Scientist: The target is an HPt domain from Idiomarina: MAEKSAIDTELLQQYVDTLGVEGVNSTLATFDGIIQSYAQLLHQAAKSRNEDELRKQAHKVKGACGSVGLTELSKLMEKVEKDEWEWPVAERLLIEWADAVIPHRRQIDAWLAEHH

The starting binder is a nanobody: QVQLQESGGGLVQAGGSLRLSCTTSGFTSLLYVISWFRQAPGEEREFVGAIEKLSGDTDYADSVKGRFTISRDNAKNTFYLQMNSLKTEDTAVYYCARSRWPLSRGEPDVWGQGTQVTVSS

Co-folded model of the target and the binder:
């Protein structure tokens, strides 16, 4: 029973303190630029039923999400990377991740606007 | 709220061409498929073709292969159905629809309102 948090505001505040809001926005823009490629690679691995490739890409996406404070998205990718699952479960996790990326990313922007 | 709106339908002579647009709004997922379907009077909706948003991979019904092309403009959130070498049998209401992954001719969960295409001889 862990409380779900879409974003890691403690990490984001550390970034603001270190880099300023502009630096955080630049880091987020880099993430925004690569996340669609990651989504495509996850998608293709699942379509081809390539479990090893899916787990490798999930590992990378987990790290990318975690590095910008997208904690729930990172946890979803950890399940894809490390859990024992059947393909219907893996597909549901991928759909959940894909549905959550934009809303959770928007929460970071909302947090920045409210606090800076 | 997810919405799809078709446009570009009309009257065209057999052998002609027409380009339909499907403008999307409210989509919050990175992984989806846009499909085109058509329905002639008194018939069931028929799959025409589909495109995956991220990959651009396409699939087409045999009846339209080589004549129809689906494309996308991700910056405008718009998908296109280019119809060439039109036949009177292509007369129908054309719908765009959203499906979830994976790419398939399966069950769309959101539909547009449709646009009429009429091909005269």
């Amino acid at each position: 029973m862990a409380e779900k948090s879409a974003i890691d505001t403690e990490l984001l505040q550390q970034y603001v303190d270190t880099l300023g809001v502009e630096g955080v926005n630049s880091t987020l823009a880099t993430f925004d630029g690569i996340i669609q490629s990651y989504a495509q690679l996850l998608h293709q691995a699942a379509k081809s039923r390539n479990e090893d490739e899916l787990r490798k890409q999930a590992h990378k996406v987990k790290g990318a999400c975690g590095s910008v404070g997208l904690t729930e998205l990172s946890k979803l990718m950890e399940k894809v990377e490390k859990d024992e699952w059947e393909w219907p479960v893996a597909e549901r996790l991928l759909i959940e991740w894909a549905d959550a990326v934009i809303p959770h990313r928007r929460q970071i922007d909302a947090w920045l606007a409210e606090h800076h | 709220q997810v919405q799809l709106q078709e446009s570009g339908g009309g009257l065209v002579q057999a052998g002609g061409s027409l380009r339909l647009s499907c403008t999307t709004s409210g989509f919050t997922s990175l992984l989806y498929v846009i499909s085109w379907f058509r329905q002639a009077p008194g018939e069931e909706r028929e799959f025409v073709g589909a495109i995956e948003k991220l990959s651009g991979d396409t699939d087409y019904a045999d009846s339209v292969k080589g004549r129809f092309t689906i494309s996308r403009d991700n910056a405008k959130n718009t998908f296109y159905l280019q119809m060439n070498s039109l036949k009177t049998e292509d007369t129908a209401v054309y719908y765009c629809a959203r499906s979830r992954w994976p790419l398939s001719r399966g069950e769309p969960d959101v539909w547009g309102q449709g646009t009429q295409v009429t091909v005269s001889s």

Where do they meet?

Colleague: All structures and binding effects here are computed, not measured. Numbering is sequential along each chain, without an antibody scheme. The site is helical: binder L30 rests on target W97, V101 and I102, and binder L31 and W101 on target H43. Binder E52 and D57 form salt bridges with target K47, and binder R100 with target D99.

Scientist: What does L31->Y/W101->Q do to the binder?

Colleague: Predicted affinity rises, and this variant becomes the baseline. In CDR1, Y31 keeps target H43 but leaves A98. In CDR3, Q101 gives up tryptophan's packing on target H43 and only grazes E91 and I95. Binder L54 gains target Q40, while binder E52 loses its hydrogen bond to H43. These contacts don't clearly explain the gain.

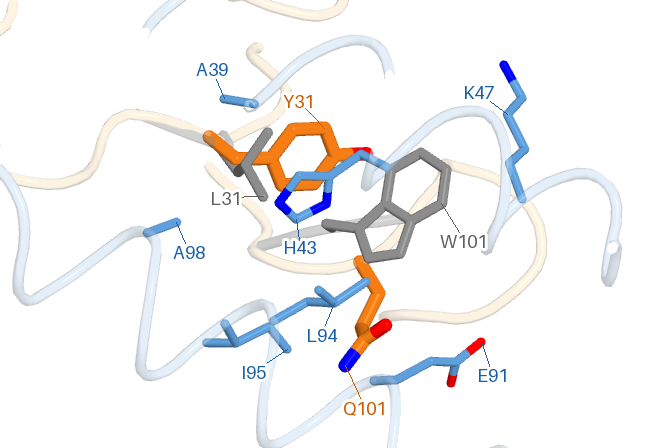
L31->Y/W101->Q near target H43, I95 and A98, with old side chains gray, new ones orange and target residues blue. Here and below, any dashes link polar atoms that lie close in one sampled model; some don't hold up in repeat predictions, and the text doesn't count them.

Scientist: And S104->N/G106->P, in CDR3?

Colleague: The predicted effect is strongly positive, so both mutations carry forward. Serine had no lasting contact, whereas N104 hydrogen-bonds to the backbone of target K47. Binder P102 now meets K47 too, and binder R105 bonds to the backbone of target A46. P106 stays off the target and may stiffen the loop, but neither mutation can be credited alone.

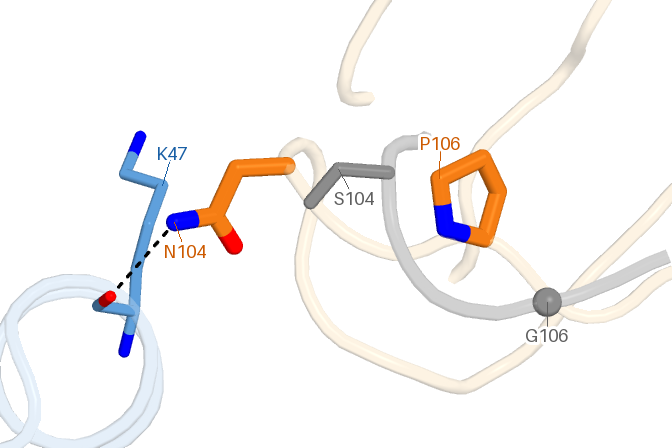
S104->N/G106->P with target K47.

Scientist: What about S29->D/L30->I, in CDR1?

Colleague: It is a far poorer predicted binder, with no reliable placement. In the baseline, S29 hydrogen-bonds to target D99, and L30 nestles among target A39, W97, A98 and V101. Aspartate might repel D99, though this pair cannot separate the two mutations.

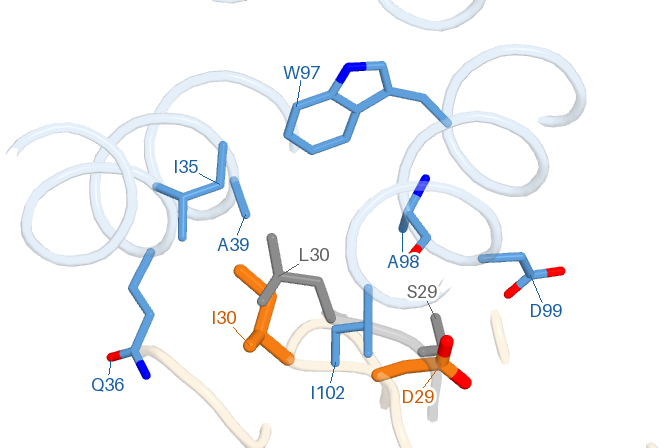
S29->D/L30->I laid onto the baseline pose, near target A98 and D99.

Scientist: How does Q101->V fare?

Colleague: Predicted affinity falls. Either side chain only brushes target I95, but binder N104 and R105 lose their hydrogen bonds to the target backbone. Branched valine may reshape CDR3.

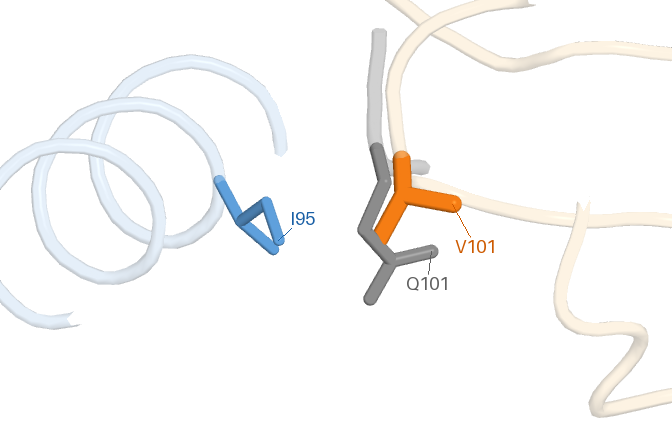
Q101->V beside target I95.

Scientist: And L30->V/R105->Q?

Colleague: This is expected to be a weaker binder. The smaller V30 keeps the backbone bond to target A98 and gains I102, but loses A39 and W97. Q105 hydrogen-bonds to target R49 and E91, without arginine's salt bridge to E91 or bond to A46. Either loss could matter.

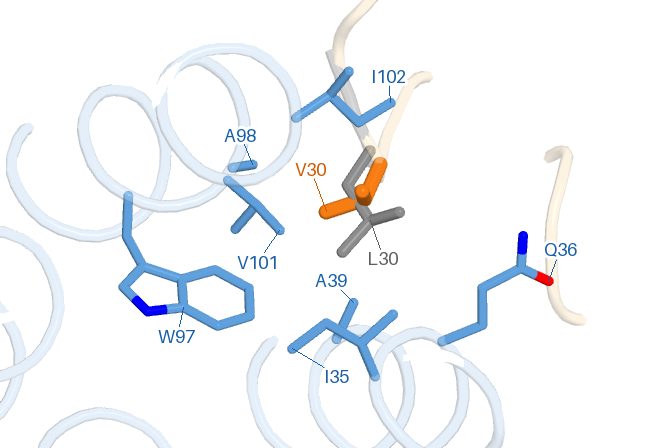
L30->V among target A39, W97, A98 and V101.

Scientist: What happens with Y31->R?

Colleague: Predicted affinity falls sharply. Arginine leaves target H43 for I95 and A98, and the binder shifts, taking its L30 off target A39. Tyrosine's ring against H43 may help set the binder's orientation.

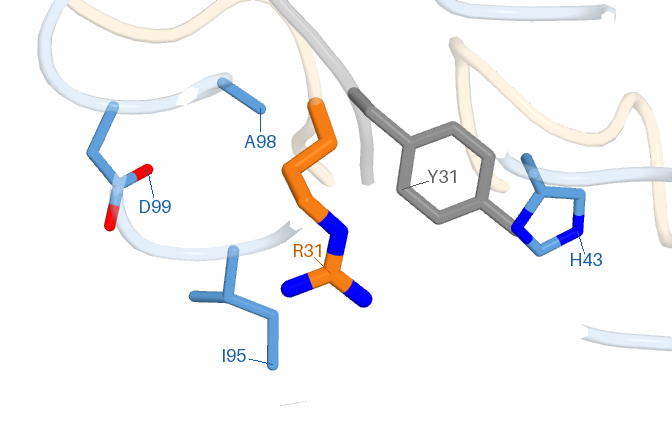
Y31->R with target H43, I95 and A98.

Scientist: And R105->H?

Colleague: The predicted effect is negative. Arginine reaches target A46, R49 and E91, while histidine holds none of them, and binder P102 loses target K47. Histidine is probably too short, and it is mostly uncharged.

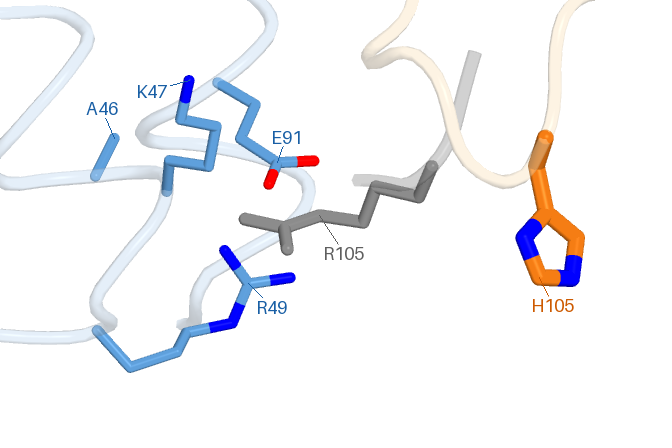
R105->H near target A46, R49 and E91.

Scientist: What of L30->Q/R100->K?

Colleague: A much weaker binder is expected, and its position is uncertain. Glutamine would put a polar amide into leucine's hydrophobic patch, and lysine in CDR3 might reproduce arginine's contacts with target I95 and D99 poorly. Both explanations are conjecture.

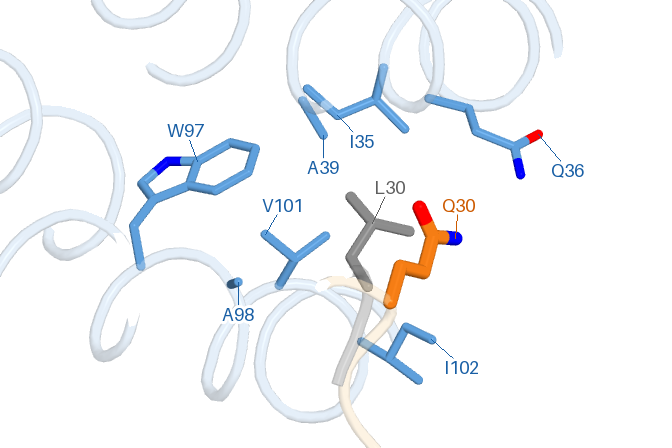
L30->Q among target A39, W97 and V101.

Scientist: How about Y31->F/N104->L?

Colleague: The predicted effect is strongly negative. F31 keeps target H43 and adds A39, L94 and A98. Leucine, however, lacks asparagine's amide and loses target K47, while binder P102 and R105 also shed contacts. The CDR3 losses plausibly outweigh the extra packing, though neither mutation is isolated.

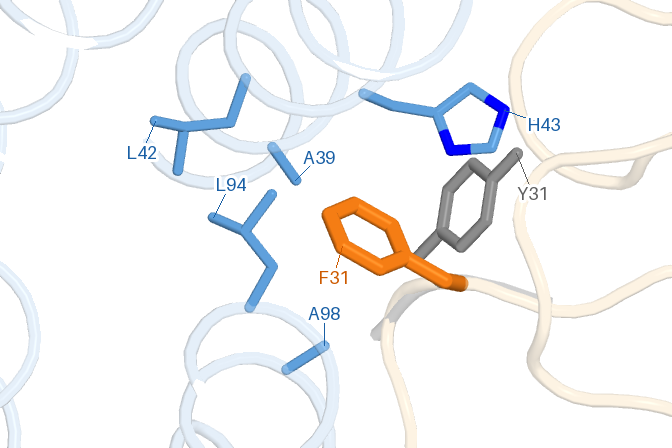
Y31->F with target A39, H43, L94 and A98.

Scientist: And E52->K, in CDR2?

Colleague: Predicted affinity falls steeply, and no dependable pose emerges. Glutamate only skims target K47, but reversing its charge would put two lysines close together, so repulsion is a reasonable guess.

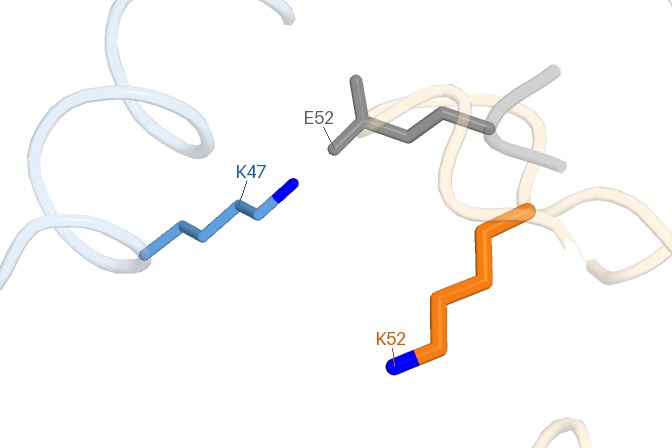
E52->K beside target K47.

Scientist: What does S55->H do in that loop?

Colleague: It makes a much poorer predicted binder. Serine hardly reaches target Q40, whereas histidine lies against it and bonds to its backbone. Yet binder P102 loses target K47, and binder R105 its bond to target A46. The added bulk may tilt CDR3 away.

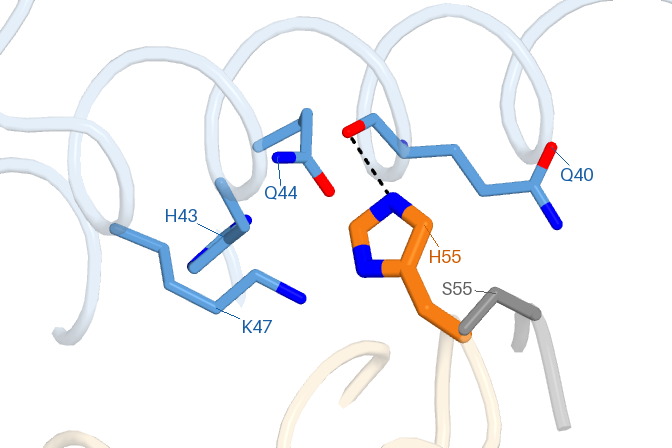
S55->H near target Q40, H43 and Q44.

Scientist: And R105->G?

Colleague: There is a large fall in predicted affinity. Without a side chain, the position loses target A46, R49 and E91, and binder P102 comes off target K47 and E91. Arginine seems to anchor its neighbours as well.

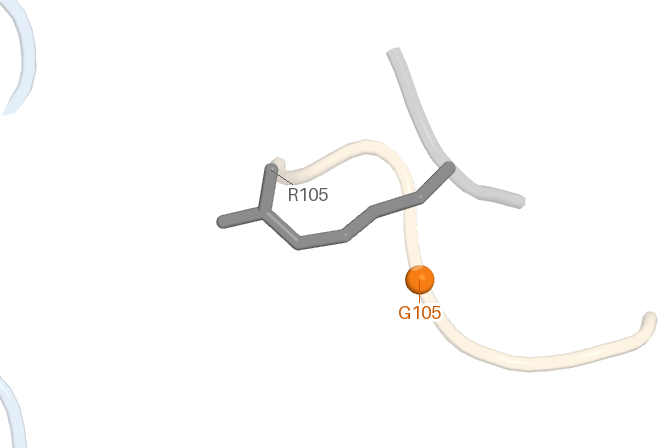
R105->G, with the old binder laid onto the new pose and no target residue close enough to draw.

Scientist: What about R105->E?

Colleague: This too is expected to bind far more weakly. Glutamate keeps none of arginine's contacts, and binder R100 slips off target I95. An acid could in principle pair with target R49, but no such pair forms, perhaps because target E91 repels it.

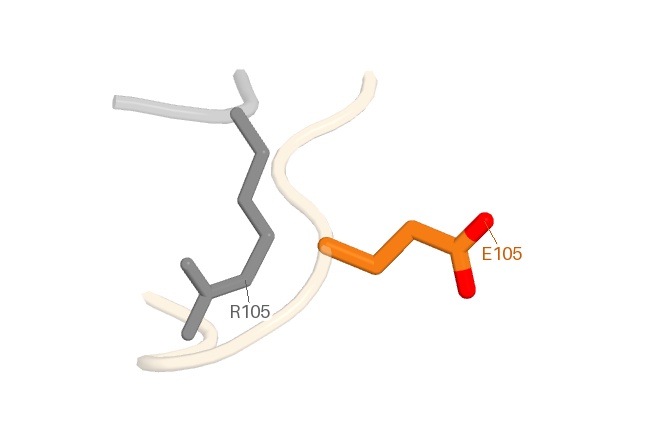
R105->E, with the old binder laid onto the new pose and no target residue within drawing range.

Scientist: And P102->R/R105->Y?

Colleague: It is a poorer predicted binder. Proline's snug fit against target A46, K47 and E91 gives way to a positive charge near target R49, while Y105 finds no stable partner. Repulsion and lost anchoring could both contribute.

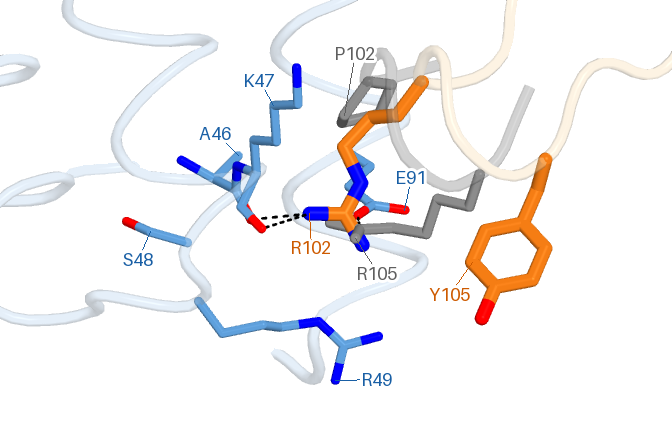
P102->R/R105->Y near target A46, K47, R49 and E91.

Scientist: How does Y31->H/L54->H come out?

Colleague: Its predicted effect is heavily negative, with no trustworthy pose. In the baseline, Y31 lies against target H43, and L54 in CDR2 against target Q36, A39 and Q40. The more polar histidines may pack less well at either spot.

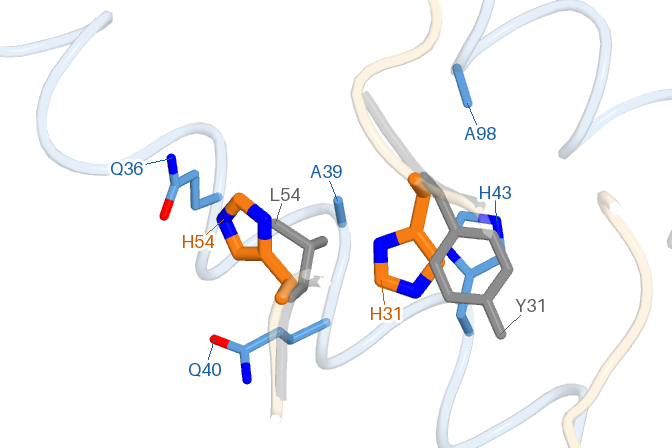
Y31->H/L54->H laid onto the baseline pose, near target Q36, A39, Q40 and H43.

Scientist: And S29->F?

Colleague: Predicted affinity falls a long way, and the binder cannot be placed with confidence. Phenylalanine lacks a hydroxyl to bond with target D99, and its ring may crowd the helix there.

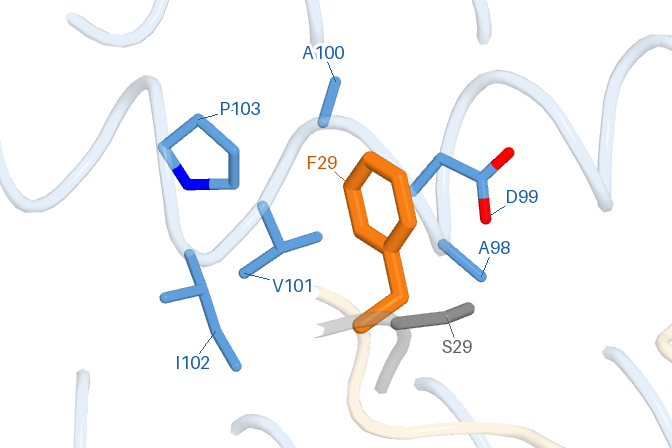
S29->F laid onto the baseline pose, near target A98, D99 and I102.

Scientist: What follows from L54->A/R100->M?

Colleague: A far poorer predicted binder. Alanine only grazes target Q36 and Q40 and loses A39. Methionine keeps target I95 but cannot form the salt bridge to D99, which also loses its hydrogen bond from binder S29. Each mutation's share is unknown.

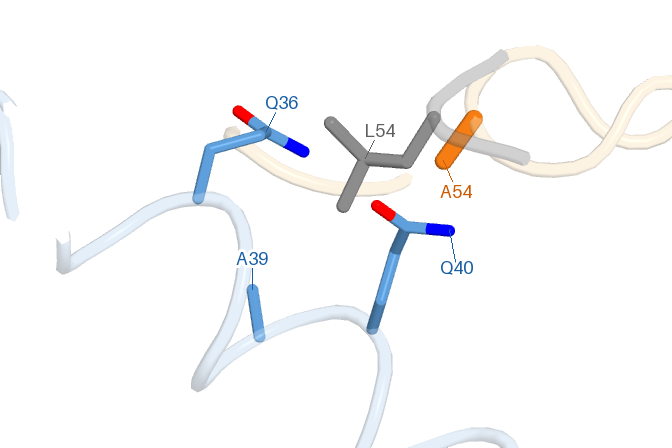
L54->A with target Q36, A39 and Q40.

Scientist: And L30->I alone?

Colleague: Predicted affinity rises, making this the baseline. Isoleucine trades target W97 for I35 and Q36, keeping A39, A98, V101 and the backbone bond to A98. Binder S29 gains a bond to that backbone too. Isoleucine's shape seems to span the two helices better, which points to aspartate as the likely problem in S29->D/L30->I.

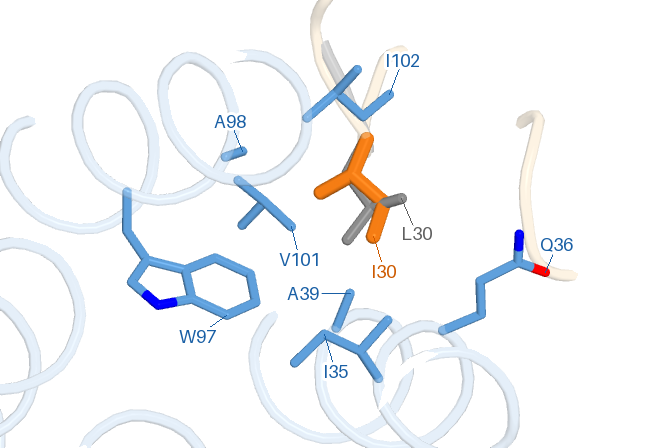
L30->I among target I35, Q36, A39, A98 and V101.

Scientist: Which design is best overall?

Colleague: The one carrying L30->I/L31->Y/W101->Q/S104->N/G106->P. It is a far better predicted binder than the start, with a confidently modelled interface: QVQLQESGGGLVQAGGSLRLSCTTSGFTSIYYVISWFRQAPGEEREFVGAIEKLSGDTDYADSVKGRFTISRDNAKNTFYLQMNSLKTEDTAVYYCARSRQPLNRPEPDVWGQGTQVTVSS

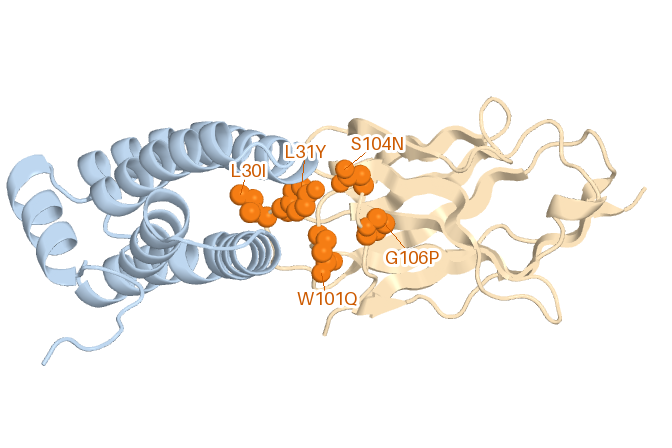
The final complex, with the target pale blue, the binder pale orange and side chains that differ from the start as orange spheres.

Scientist: So what does this target want from a binder?

Colleague: In CDR1, the predictions favor a small hydrogen-bonding S29 at target D99, a branched hydrophobic I30 between target I35, A39 and V101, and Y31 against target H43. In CDR2, they favor leucine's bulk at 54 against target Q36, A39 and Q40, with acidic E52 and D57 retained near target K47, although D57 is never varied.

In CDR3, they favor R100 pairing with target D99, a compact P102 against target A46, K47 and E91, and N104's amide at the backbone of target K47. Position 105 does best with arginine, long and positive, reaching target A46 and E91.

They argue against bulk or negative charge at binder position 29, positive charge at 31 or 52, histidine at 55, valine at 101, and new contacts that come at the cost of CDR3's hold on the target backbone.